Interviewer: The target is elongation factor Tu from Pelagibius: MPQPTPDIEAEIRFLPTEEGGKNIPCRSGYFPNHDFGLPGSLNDARHSFPDVEEVRPGDTVRSEMTFLAPELQRGRLYEGFDFTVQEGNWIVGYGRVTKVLNPDLLQPVG

The starting antibody Fv, numbered sequentially along each chain, is: VH: EVQLEQSGAELMKPGASVKISCKATGYPLTVGNVEWIKQRPGHSLEWIGEIKPELGRKYYNEKVKGKVTFTADASSNTAYMQLSSLTSEDSAVYYCARFVPPDGYWGQGTTLTVSS VL: DIELTQSPATLSVTPGDSVSLSCRASQSVDSYLHWYQQKSHESPRLLIKYVSESLSGIPSRFSGSGSGTDFTLSINSVETEDFGVYFCQQDYDNTVTFGGGTKLDIK

Here is the predicted structure of the unmutated complex.
């Protein structure tokens, strides 16, 4: 199946294992939960890490992200938007939007 | 070692407010979630909500809308839950917790008794 | 909200028996399902995370299984120290709910 066009670009700071982050590396295709400020909503997104083969706990990496349900983020996102990367309620990293690639998600200038 | 230490038991009158504290030792409070849970005697655990101190985000169970306020103080490594307009239905043990993972950490609980 | 239904509400067993405790979710929680033990007058203790991952120090007689909406905690050869209440908990989708609990009575 071809890769869909990403919705956003973000910088992801993955927590070191000793700070409660993951014990194992992850790779492109990683599909965790996120907190974009909408509790009780589907916030799953697939990550592509174009600059590296493997992301280790403690790394800061560029990610291209594709939402499972992008309509839930319609008109909400902007450069500098902070979010979490989670596996359930477990925070494994912190992200910041660096580009909003899908224009439907971009917060209107206001 | 990681510990969550809660403030002591409270005996309160209806209509009052109370603030329960949860002090973390062994890790910085800001690296994850702080969860708050209610348990009435003989009942199951009820999630009240959480605070993400790093982002300053707070989520409350809809059932407690307007009753509960979460705060956190990074300098003292302590989270707080304030309950307002107390009624007898607020009588319970209240826990703070950091769920999964790497380990689940729970405070010892704070017993709140509201009686007229 | 995702509702978790635990059954049975109470299990009375003799030490040495093996038991299975059920937790059913009202919608899929994927693998974001965890099991706790609570003994009288104590805080809950996490036993199993992500369906089947045992925490360090948890006796091997505890195991978890299932996926999606149907989950099971199994206790092989129950010991007297195992009595208490067992809760399932989900944390999918930035929300948290607990099941109603199964009370494990020894005798």
């Amino acid at each position: 199946m071809p890769q869909p066009t990403p919705d956003i670009e973000a910088e992801i700071r993955f927590l070191p294992t000793e700070e409660g982050g993951k014990n194992i590396p992850c790779r492109s295709g990683y599909f965790p939960n996120h907190d974009f400020g909408l509790p009780g909503s589907l916030n799953d997104a697939r990550h592509s890490f174009p600059d590296v083969e493997e992301v280790r706990p403690g790394d800061t990496v560029r990610s291209e992200m594709t939402f499972l349900a992008p309509e839930l983020q319609r008109g909400r996102l902007y450069e500098g938007f902070d979010f979490t990367v989670q596996e359930g309620n477990w925070i494994v990293g912190y992200g910041r939007v660096t580009k909003v690639l899908n224009p439907d998600l971009l917060q209107p200038v206001g | 070692e990681v510990q969550l230490e809660q403030s002591g038991a409270e005996l309160m009158k209806p209509g009052a407010s109370v603030k329960i504290s949860c002090k973390a030792t062994g890790y910085p409070l800001t690296v994850g979630n702080v969860e708050w849970i209610k348990q009435r005697p003989g009942h199951s655990l009820e999630w009240i909500g959480e605070i993400k101190p790093e982002l300053g985000r707070k989520y409350y169970n809809e059932k407690v809308k307007g009753k509960v306020t979460f705060t956190a103080d990074a300098s003292s490594n302590t989270a707080y839950m304030q309950l307002s307009s107390l009624t007898s239905e607020d009588s319970a043990v209240y826990y703070c917790a950091r769920f999964v993972p790497p380990d689940g950490y729970w405070g010892q609980g704070t017993t709140l008794t509201v009686s007229s | 909200d995702i509702e978790l239904t635990q059954s049975p509400a109470t299990l009375s067993v003799t030490p040495g028996d093996s038991v299975s405790l059920s937790c059913r979710a009202s919608q899929s929680v994927d693998s974001y399902l965890h099991w706790y033990q609570q003994k009288s007058h104590e805080s809950p203790r996490l036993l199993i995370k992500y369906v089947s991952e045992s925490l360090s120090g948890i006796p091997s007689r505890f195991s978890g299984s299932g996926s999606g909406t149907d989950f099971t905690l199994s206790i092989n050869s129950v010991e007297t120290e195992d009595f208490g209440v067992y809760f399932c908990q989900q944390d999918y989708d930035n929300t948290v709910t607990f099941g109603g609990g199964t009370k494990l009575d020894i005798k």

All structures and outcomes here are computed predictions, with no experimental confirmation.

How does the candidate with VH p.Lys52Thr and p.Tyr59Gly plus VL p.Tyr50Ser and p.Asp91Phe compare with the starting sequence?

Designer: It is predicted to bind far more weakly, with no reliable placement on the target. It gives up the VH Lys52 salt bridge and VH Tyr59 hydrogen bond to target Asp35. VL Tyr50 and Asp91, which bond to the backbone of target Glu87 and Asn89, also go. Any of these losses could matter.

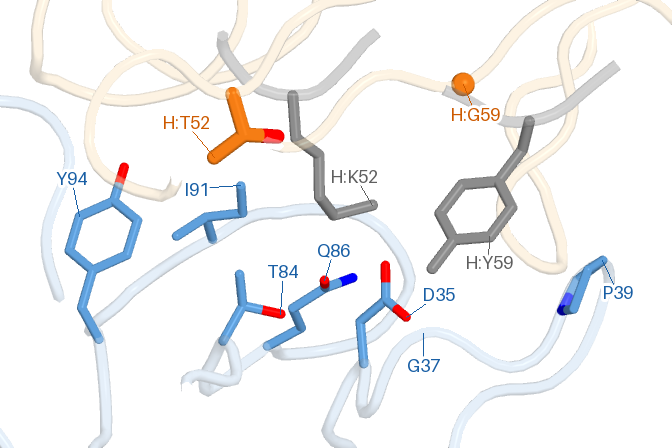
VH p.Lys52Thr and p.Tyr59Gly near target Asp35, Pro39 and Thr84, with old side chains gray, new ones orange and target residues blue. Here and below, any dashes link polar atoms that lie close in one sampled model; the text follows the consensus of the predictions, so the two can differ.

Interviewer: Weaker or stronger with VH p.Leu55Val plus VL p.Tyr32Lys, p.Asp91Tyr and p.Asp93Asn?

Designer: Much weaker in the prediction, and the binding position is uncertain. In the parent sequence, VH Leu55 rests against target Phe83, Thr84 and Tyr94, and VL Tyr32 covers target Glu87 and Gly88. Valine has less reach and lysine lacks a flat ring, so both patches may suffer.

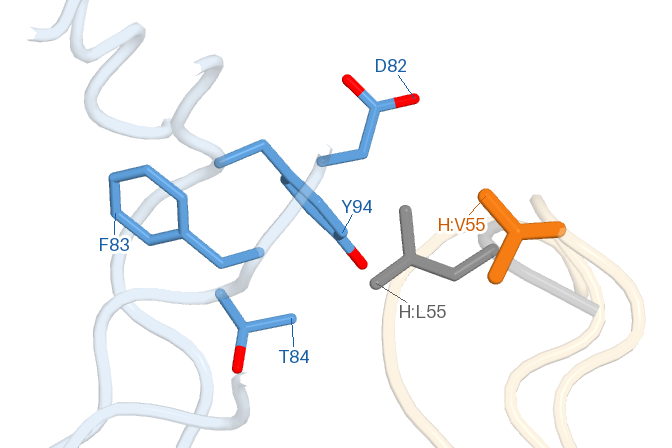
VH p.Leu55Val near target Phe83, Thr84 and Tyr94, with the variant laid onto the earlier pose.

Interviewer: Do VH p.Gly32Arg and p.Arg57Lys with VL p.Asp91Ser and p.Tyr92Ile compromise binding?

Designer: Yes, severely, according to the model, which finds no dependable arrangement. VH Arg57 normally forms a salt bridge with target Asp35 and bonds to the backbone of target Asp35 and Asp82. Lysine keeps the charge but lacks arginine's spread of hydrogen-bond donors, though the other mutations could equally be responsible.

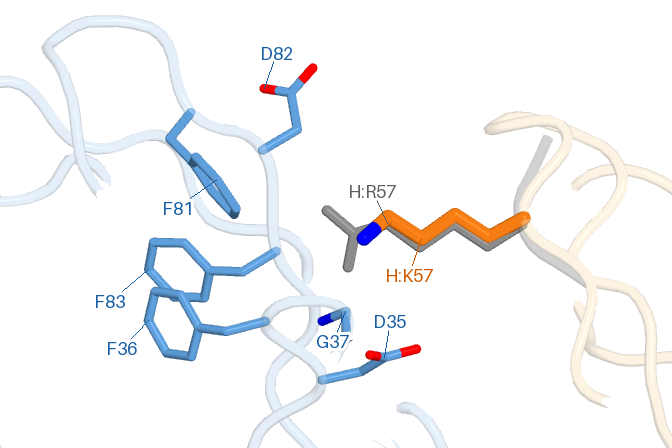
VH p.Arg57Lys near target Asp35, Gly37 and Asp82, with the variant laid onto the earlier pose.

Interviewer: What verdict would you give VH p.Thr30Val, p.Lys52Ile and p.Leu55Tyr with VL p.Tyr50Phe?

Designer: Very unfavourable; predicted binding falls sharply and the docking is unresolved. Isoleucine at VH 52 could preserve packing against target Thr84 and Ile91, but cannot pair with target Asp35. Phenylalanine at VL 50 lacks the hydroxyl that probably bonds to target Glu87's backbone.

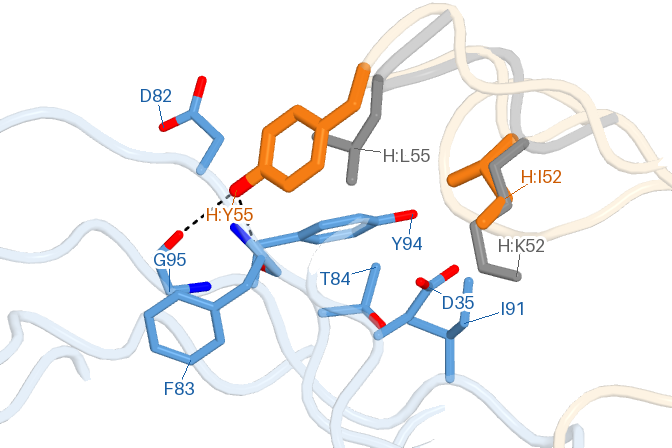
VH p.Leu55Tyr and p.Lys52Ile near target Asp35, Thr84, Ile91 and Tyr94.

Interviewer: What's the outcome of VH p.Lys52Arg, p.Glu54Ile and p.Arg57Gly with VL p.Tyr32Trp?

Designer: A large predicted reduction, again without a trustworthy complex. Arginine keeps VH 52 positive, but glycine at VH 57 removes the other charged partner of target Asp35. The salt bridge from VH Glu54 to target Arg13 is also sacrificed, and these effects can't be separated.

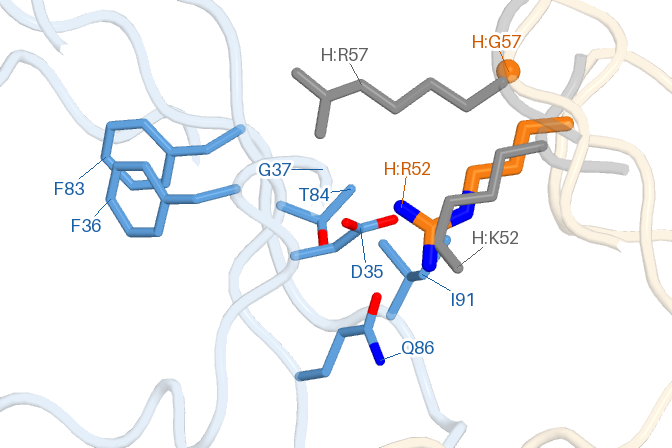
VH p.Lys52Arg and p.Arg57Gly near target Asp35, Gly37 and Thr84, with the variant laid onto the earlier pose.

Interviewer: What would you anticipate from VH p.Pro102Arg with VL p.Asp93Thr and p.Thr95Tyr?

Designer: A predicted improvement, so this becomes the parent sequence. VL Thr95 only grazes target Gly40, whereas tyrosine lies against both Pro39 and Gly40, a surface well suited to a flat ring. VL 93 loses its bond to target Leu42's backbone, but VL Asn94 gains one to target Gly40's. VH Arg102 has less contact with target Gly20 than proline does. A better fit along the target's Pro39 loop is a plausible explanation, though no mutation is isolated.

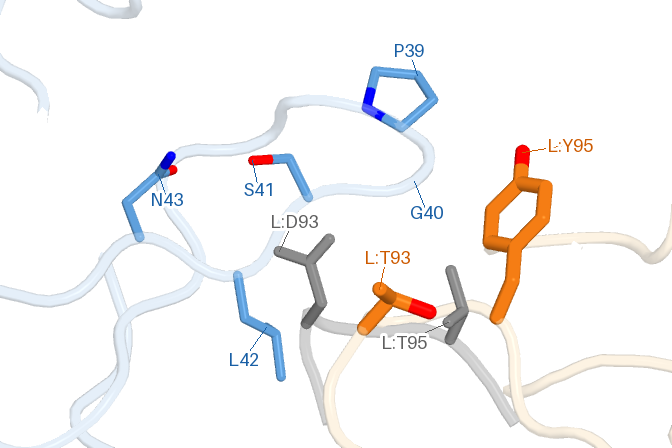
VL p.Asp93Thr and p.Thr95Tyr beside target Pro39, Gly40 and Leu42.

Interviewer: How does binding compare after VH p.Tyr27Asn, p.Glu54Val and p.Val100Thr with VL p.Asn94Thr?

Designer: It is modelled as weaker. VL Asn94 bonds to the backbone of target Leu38, Gly40 and Ser41, and the shorter threonine misses Leu38. VH 54 loses its salt bridge to target Arg13. New contacts from VH Asn27 to target Glu18 and VH Thr100 to target Gly20 apparently don't compensate.

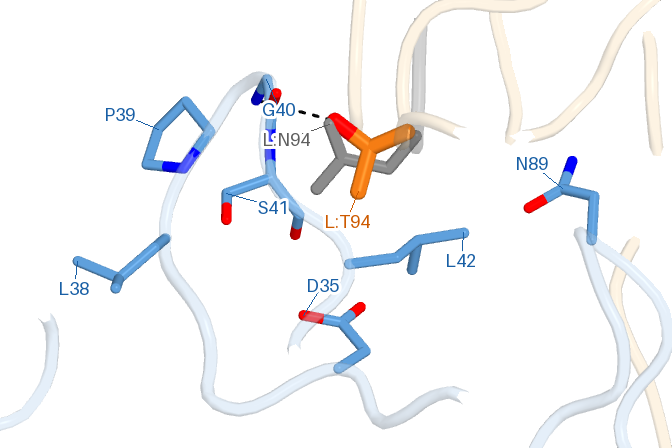
VL p.Asn94Thr beside target Leu38, Gly40, Ser41 and Leu42.

Interviewer: Stronger or weaker with VH p.Asn33His and p.Glu54Ile plus VL p.Tyr32Asn?

Designer: Far weaker, by prediction. Histidine at VH 33 still touches target Asn89 but loses the bond to its backbone and the packing against target Ile91. VL Tyr32 bonds to target Asn33 and covers target Glu87 and Gly88, while asparagine merely brushes Gly88. Both chains seem to loosen their hold on the target's Asn89 turn.

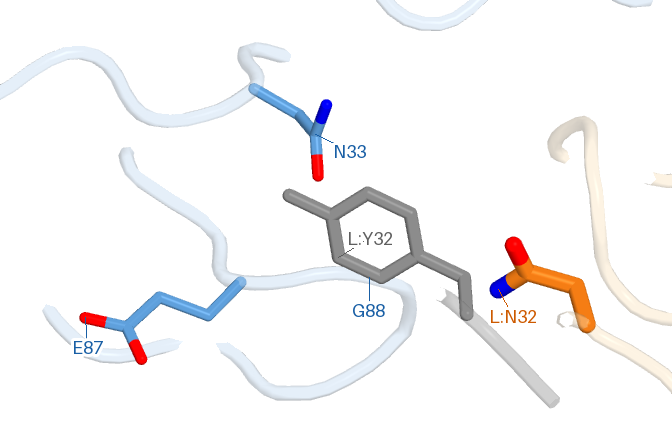
VL p.Tyr32Asn near target Asn33, Glu87 and Gly88.

Interviewer: Does VH p.Gly32Tyr with VL p.Tyr32Thr and p.Tyr50His compromise binding?

Designer: Yes, the predicted loss is large. The new VH tyrosine bonds to the backbone of target Glu19 and Gly20, but its neighbour VH Asn33 lets go of target Asn89's backbone and Ile91, perhaps displaced by the added bulk. Neither VL replacement keeps steady contact, so target Glu87 loses both tyrosine rings.

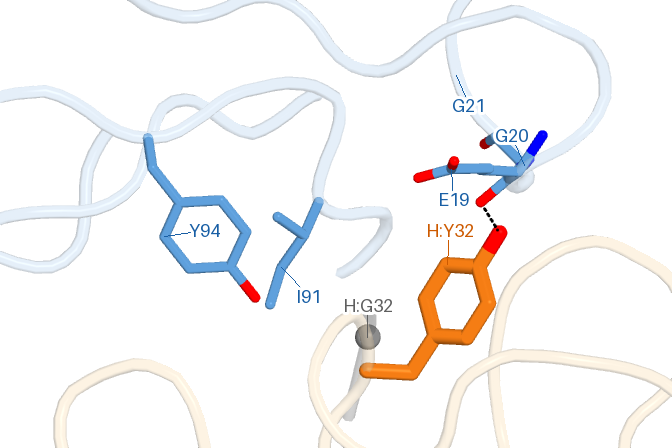
VH p.Gly32Tyr near target Glu19, Gly20 and Ile91.

Interviewer: Your verdict on VH p.Asn33Glu, p.Arg57Tyr, p.Phe99Gln and p.Pro101Tyr?

Designer: Strongly unfavourable in the model, which can't settle on a binding position. Tyrosine at VH 57 cannot form a salt bridge with target Asp35. Glutamate at VH 33 replaces a neutral amide with a charge beside target Asn89 and Ile91, where burial could be costly.

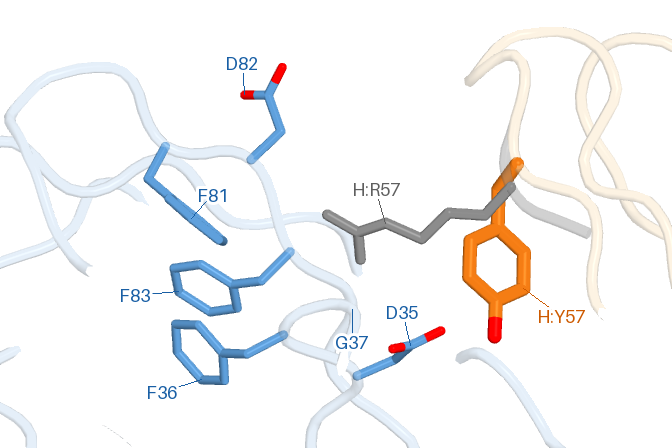
VH p.Arg57Tyr near target Asp35, Gly37 and Asp82, with the variant laid onto the earlier pose.

Interviewer: What comes of VH p.Glu50Asn and p.Pro101Phe with VL p.Asn94Leu?

Designer: A reduction in predicted binding. Asparagine at VH 50 removes a like charge near target Asp35, but also loses a hydrogen bond to target Asn89. VH Phe101 keeps contact with target Trp90 and adds Gly20. VL Leu94 packs along the target's Gly40 loop without asparagine's backbone bonds, suggesting that extra packing is a poor trade here.

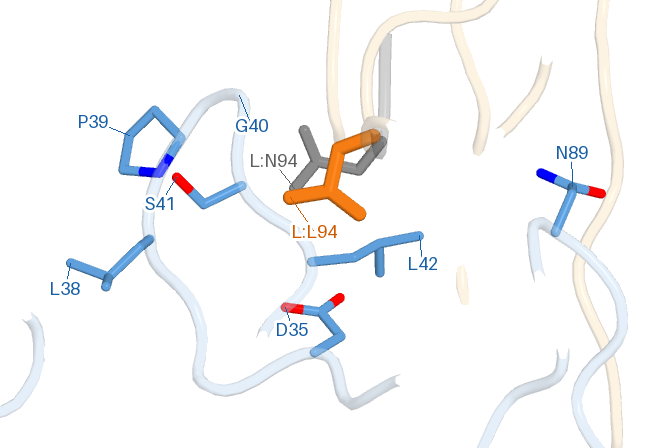
VL p.Asn94Leu near target Asp35, Gly40, Ser41 and Leu42.

Interviewer: What would you expect from VH p.Arg102Ser with VL p.Asp91Gly and p.Asn94Phe?

Designer: A predicted decline. VL Gly91 bonds to target Asn89 backbone to backbone, but lacks aspartate's packing against target Gly88 and Asn89. VL Phe94 loses the bonds to the target's Gly40 loop and hardly reaches it. VH Ser102, like the arginine, makes only light contact.

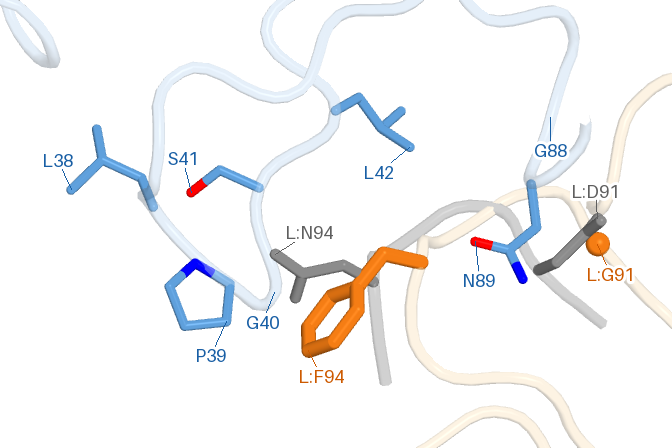
VL p.Asn94Phe and p.Asp91Gly near target Gly40, Leu42, Gly88 and Asn89.

Interviewer: How does VH p.Val31Ala with VL p.Tyr50Leu and p.Asp91Leu compare with the parent sequence?

Designer: It is predicted to bind much more weakly, and in a different pose. VH 31 leaves target Glu19 and Tyr94, VL 50 leaves target Glu87, and VL 91 only skims target Ile24. Leucine side chains cannot hydrogen-bond, which may matter beside the target's Asn89 turn.

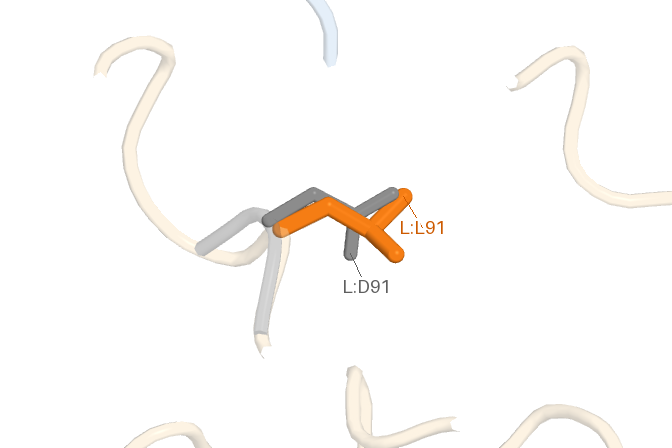
VL p.Asp91Leu, with the old binder laid onto the new pose and no target residue close enough to draw.

Interviewer: Weaker or stronger with VH p.Val31Leu, p.Glu54Lys, p.Phe99Gly and p.Pro101Gly?

Designer: Stronger in the prediction, making this the new parent sequence. The longer VH Leu31 reaches target Leu15 while keeping its contact with target Glu19 and backbone bond to target Tyr94. VH Lys54 still lies against target Tyr94 without the Arg13 salt bridge, so that bridge appears dispensable. VH Gly101 largely withdraws from target Trp90, which VH Arg102 now contacts, and VH Pro28 meets target Glu19. The glycines may let their loop resettle, but the credit belongs to the set.

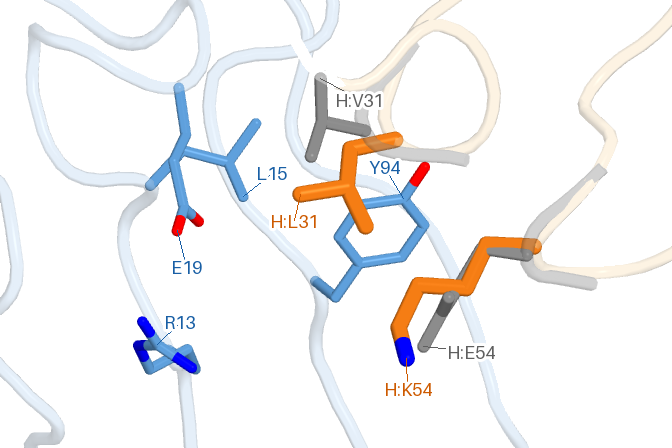
VH p.Val31Leu and p.Glu54Lys near target Arg13, Leu15, Glu19 and Tyr94.

Interviewer: Does VH p.Arg102Leu with VL p.Gln89Thr, p.Tyr92His and p.Asn94Leu compromise binding?

Designer: Yes, the computed binding drops. VH Leu102 keeps the contact with target Trp90, and VL 89 has no steady contact either way. The visible losses are polar: VL 92 no longer bonds to target Asp44, and VL 94 again gives up its bonds to the target backbone.

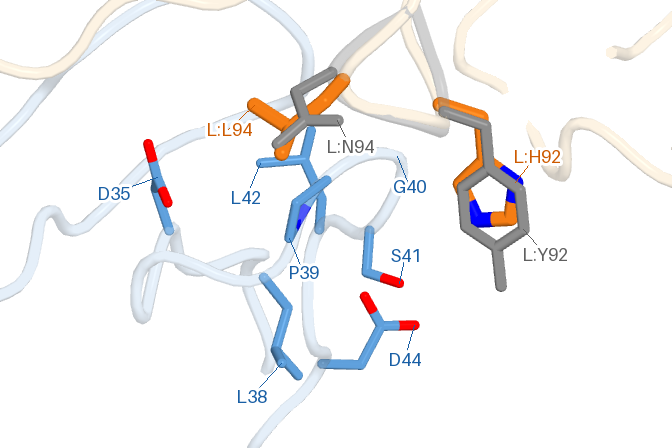
VL p.Asn94Leu and p.Tyr92His near target Gly40, Leu42 and Asp44.

Interviewer: What's your verdict on VH p.Leu31Val and p.Gly101Tyr with VL p.Asn94His?

Designer: Very unfavourable for predicted binding. Valine at VH 31 keeps the backbone bond to target Tyr94 but loses target Leu15 and Glu19. VH Tyr101 adds packing against target Gly20 and Trp90 without rescuing the candidate. VL His94, although polar, makes none of asparagine's backbone bonds, so geometry probably matters as well as polarity.

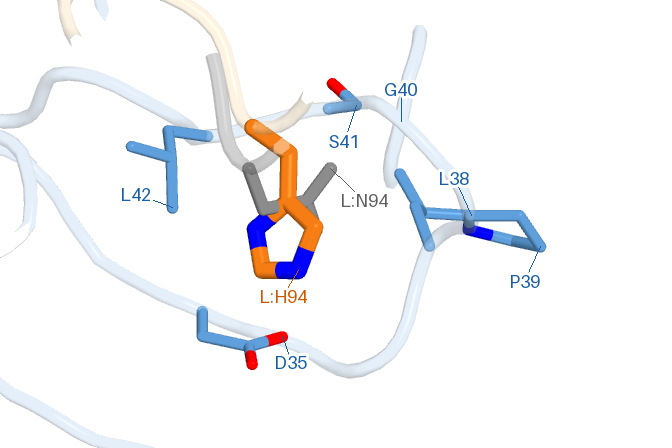
VL p.Asn94His beside target Leu38, Gly40, Ser41 and Leu42.

Interviewer: What's the outcome of VH p.Leu55Val and p.Arg102Tyr with VL p.Tyr92Thr and p.Thr93Leu?

Designer: A steep predicted reduction. VH Val55 keeps target Thr84 and Tyr94 but falls short of Asp82 and Phe83. VH 102 trades target Trp90 for Gly20, and VL 92 loses its bond to target Asp44. Fresh packing from VL Leu93 against target Gly40 and Ser41 seems too little in return.

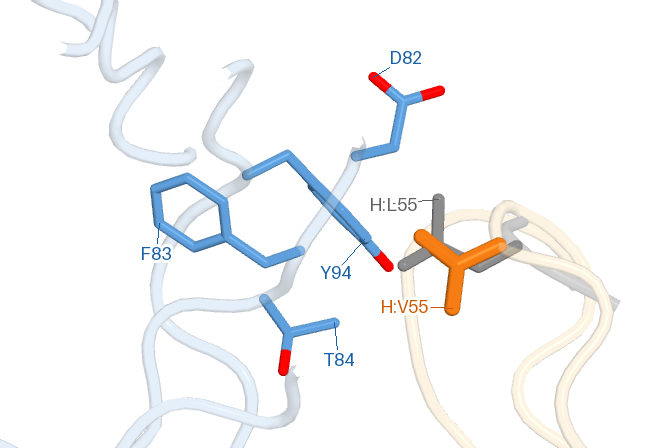
VH p.Leu55Val near target Asp82, Phe83, Thr84 and Tyr94.

Interviewer: What would you anticipate from VH p.Leu31Tyr, p.Gly32Glu and p.Glu35Arg?

Designer: A large predicted decline. VH Tyr31 bonds to target Glu19 but loses target Leu15 and the backbone bond to target Tyr94. VH Arg35 touches target Asn89 without glutamate's hydrogen bond. VH Glu32 adds a charge with little contact, and VH Arg102 comes off target Trp90.

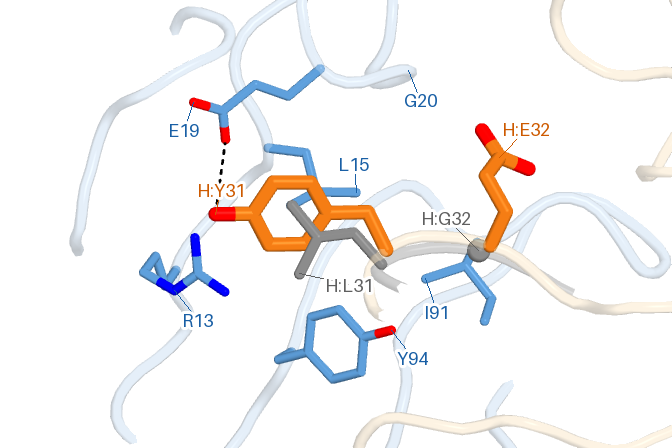
VH p.Leu31Tyr and p.Gly32Glu near target Leu15, Glu19, Ile91 and Tyr94.

Interviewer: Which design comes out best overall?

Designer: The one carrying VH p.Val31Leu, p.Glu54Lys, p.Phe99Gly, p.Pro101Gly and p.Pro102Arg with VL p.Asp93Thr and p.Thr95Tyr. It is predicted to bind far better than the starting sequence, with a confidently modelled interface.

Its sequence is: VH: EVQLEQSGAELMKPGASVKISCKATGYPLTLGNVEWIKQRPGHSLEWIGEIKPKLGRKYYNEKVKGKVTFTADASSNTAYMQLSSLTSEDSAVYYCARGVGRDGYWGQGTTLTVSS VL: DIELTQSPATLSVTPGDSVSLSCRASQSVDSYLHWYQQKSHESPRLLIKYVSESLSGIPSRFSGSGSGTDFTLSINSVETEDFGVYFCQQDYTNYVTFGGGTKLDIK

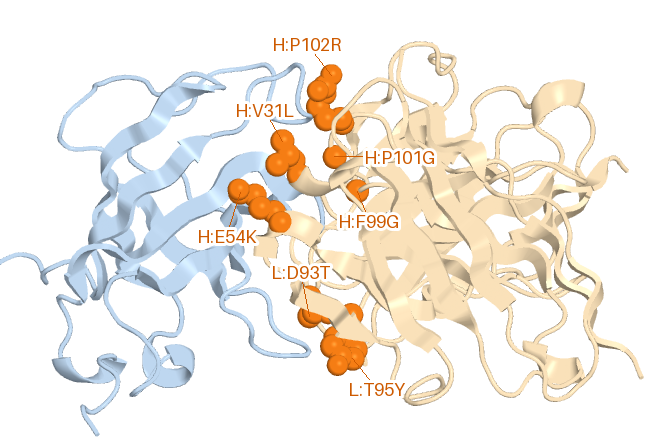
The whole final complex, with the target pale blue, the binder pale orange and side chains that differ from the start as orange spheres.

Interviewer: What does this target want from a binder?

Designer: Every candidate combines mutations, so the preferences at each position are inferences. The predictions favor surrounding target Asp35 with positive charges and hydrogen-bond donors: VH Lys52, Arg57 and Tyr59. At the target's Glu87 to Asn89 turn, they favor polar partners at VH Asn33, VH Glu35 and VL Asp91, flanked by VL Tyr32 and Tyr50.

Along the target's Leu38 to Asp44 stretch, they favor VL Asn94 for backbone bonds, VL Tyr95 for packing and VL Tyr92 to reach target Asp44. Leucines at VH 31 and 55 suit the patches around target Leu15 and Tyr94, while VH Arg102 rests against target Trp90.

They disfavor bulk at VH 32, aromatic rings at VH 101, a shorter side chain at VH 55, and trading the hydrogen bonds of VL 91 or 94 for hydrophobic contact.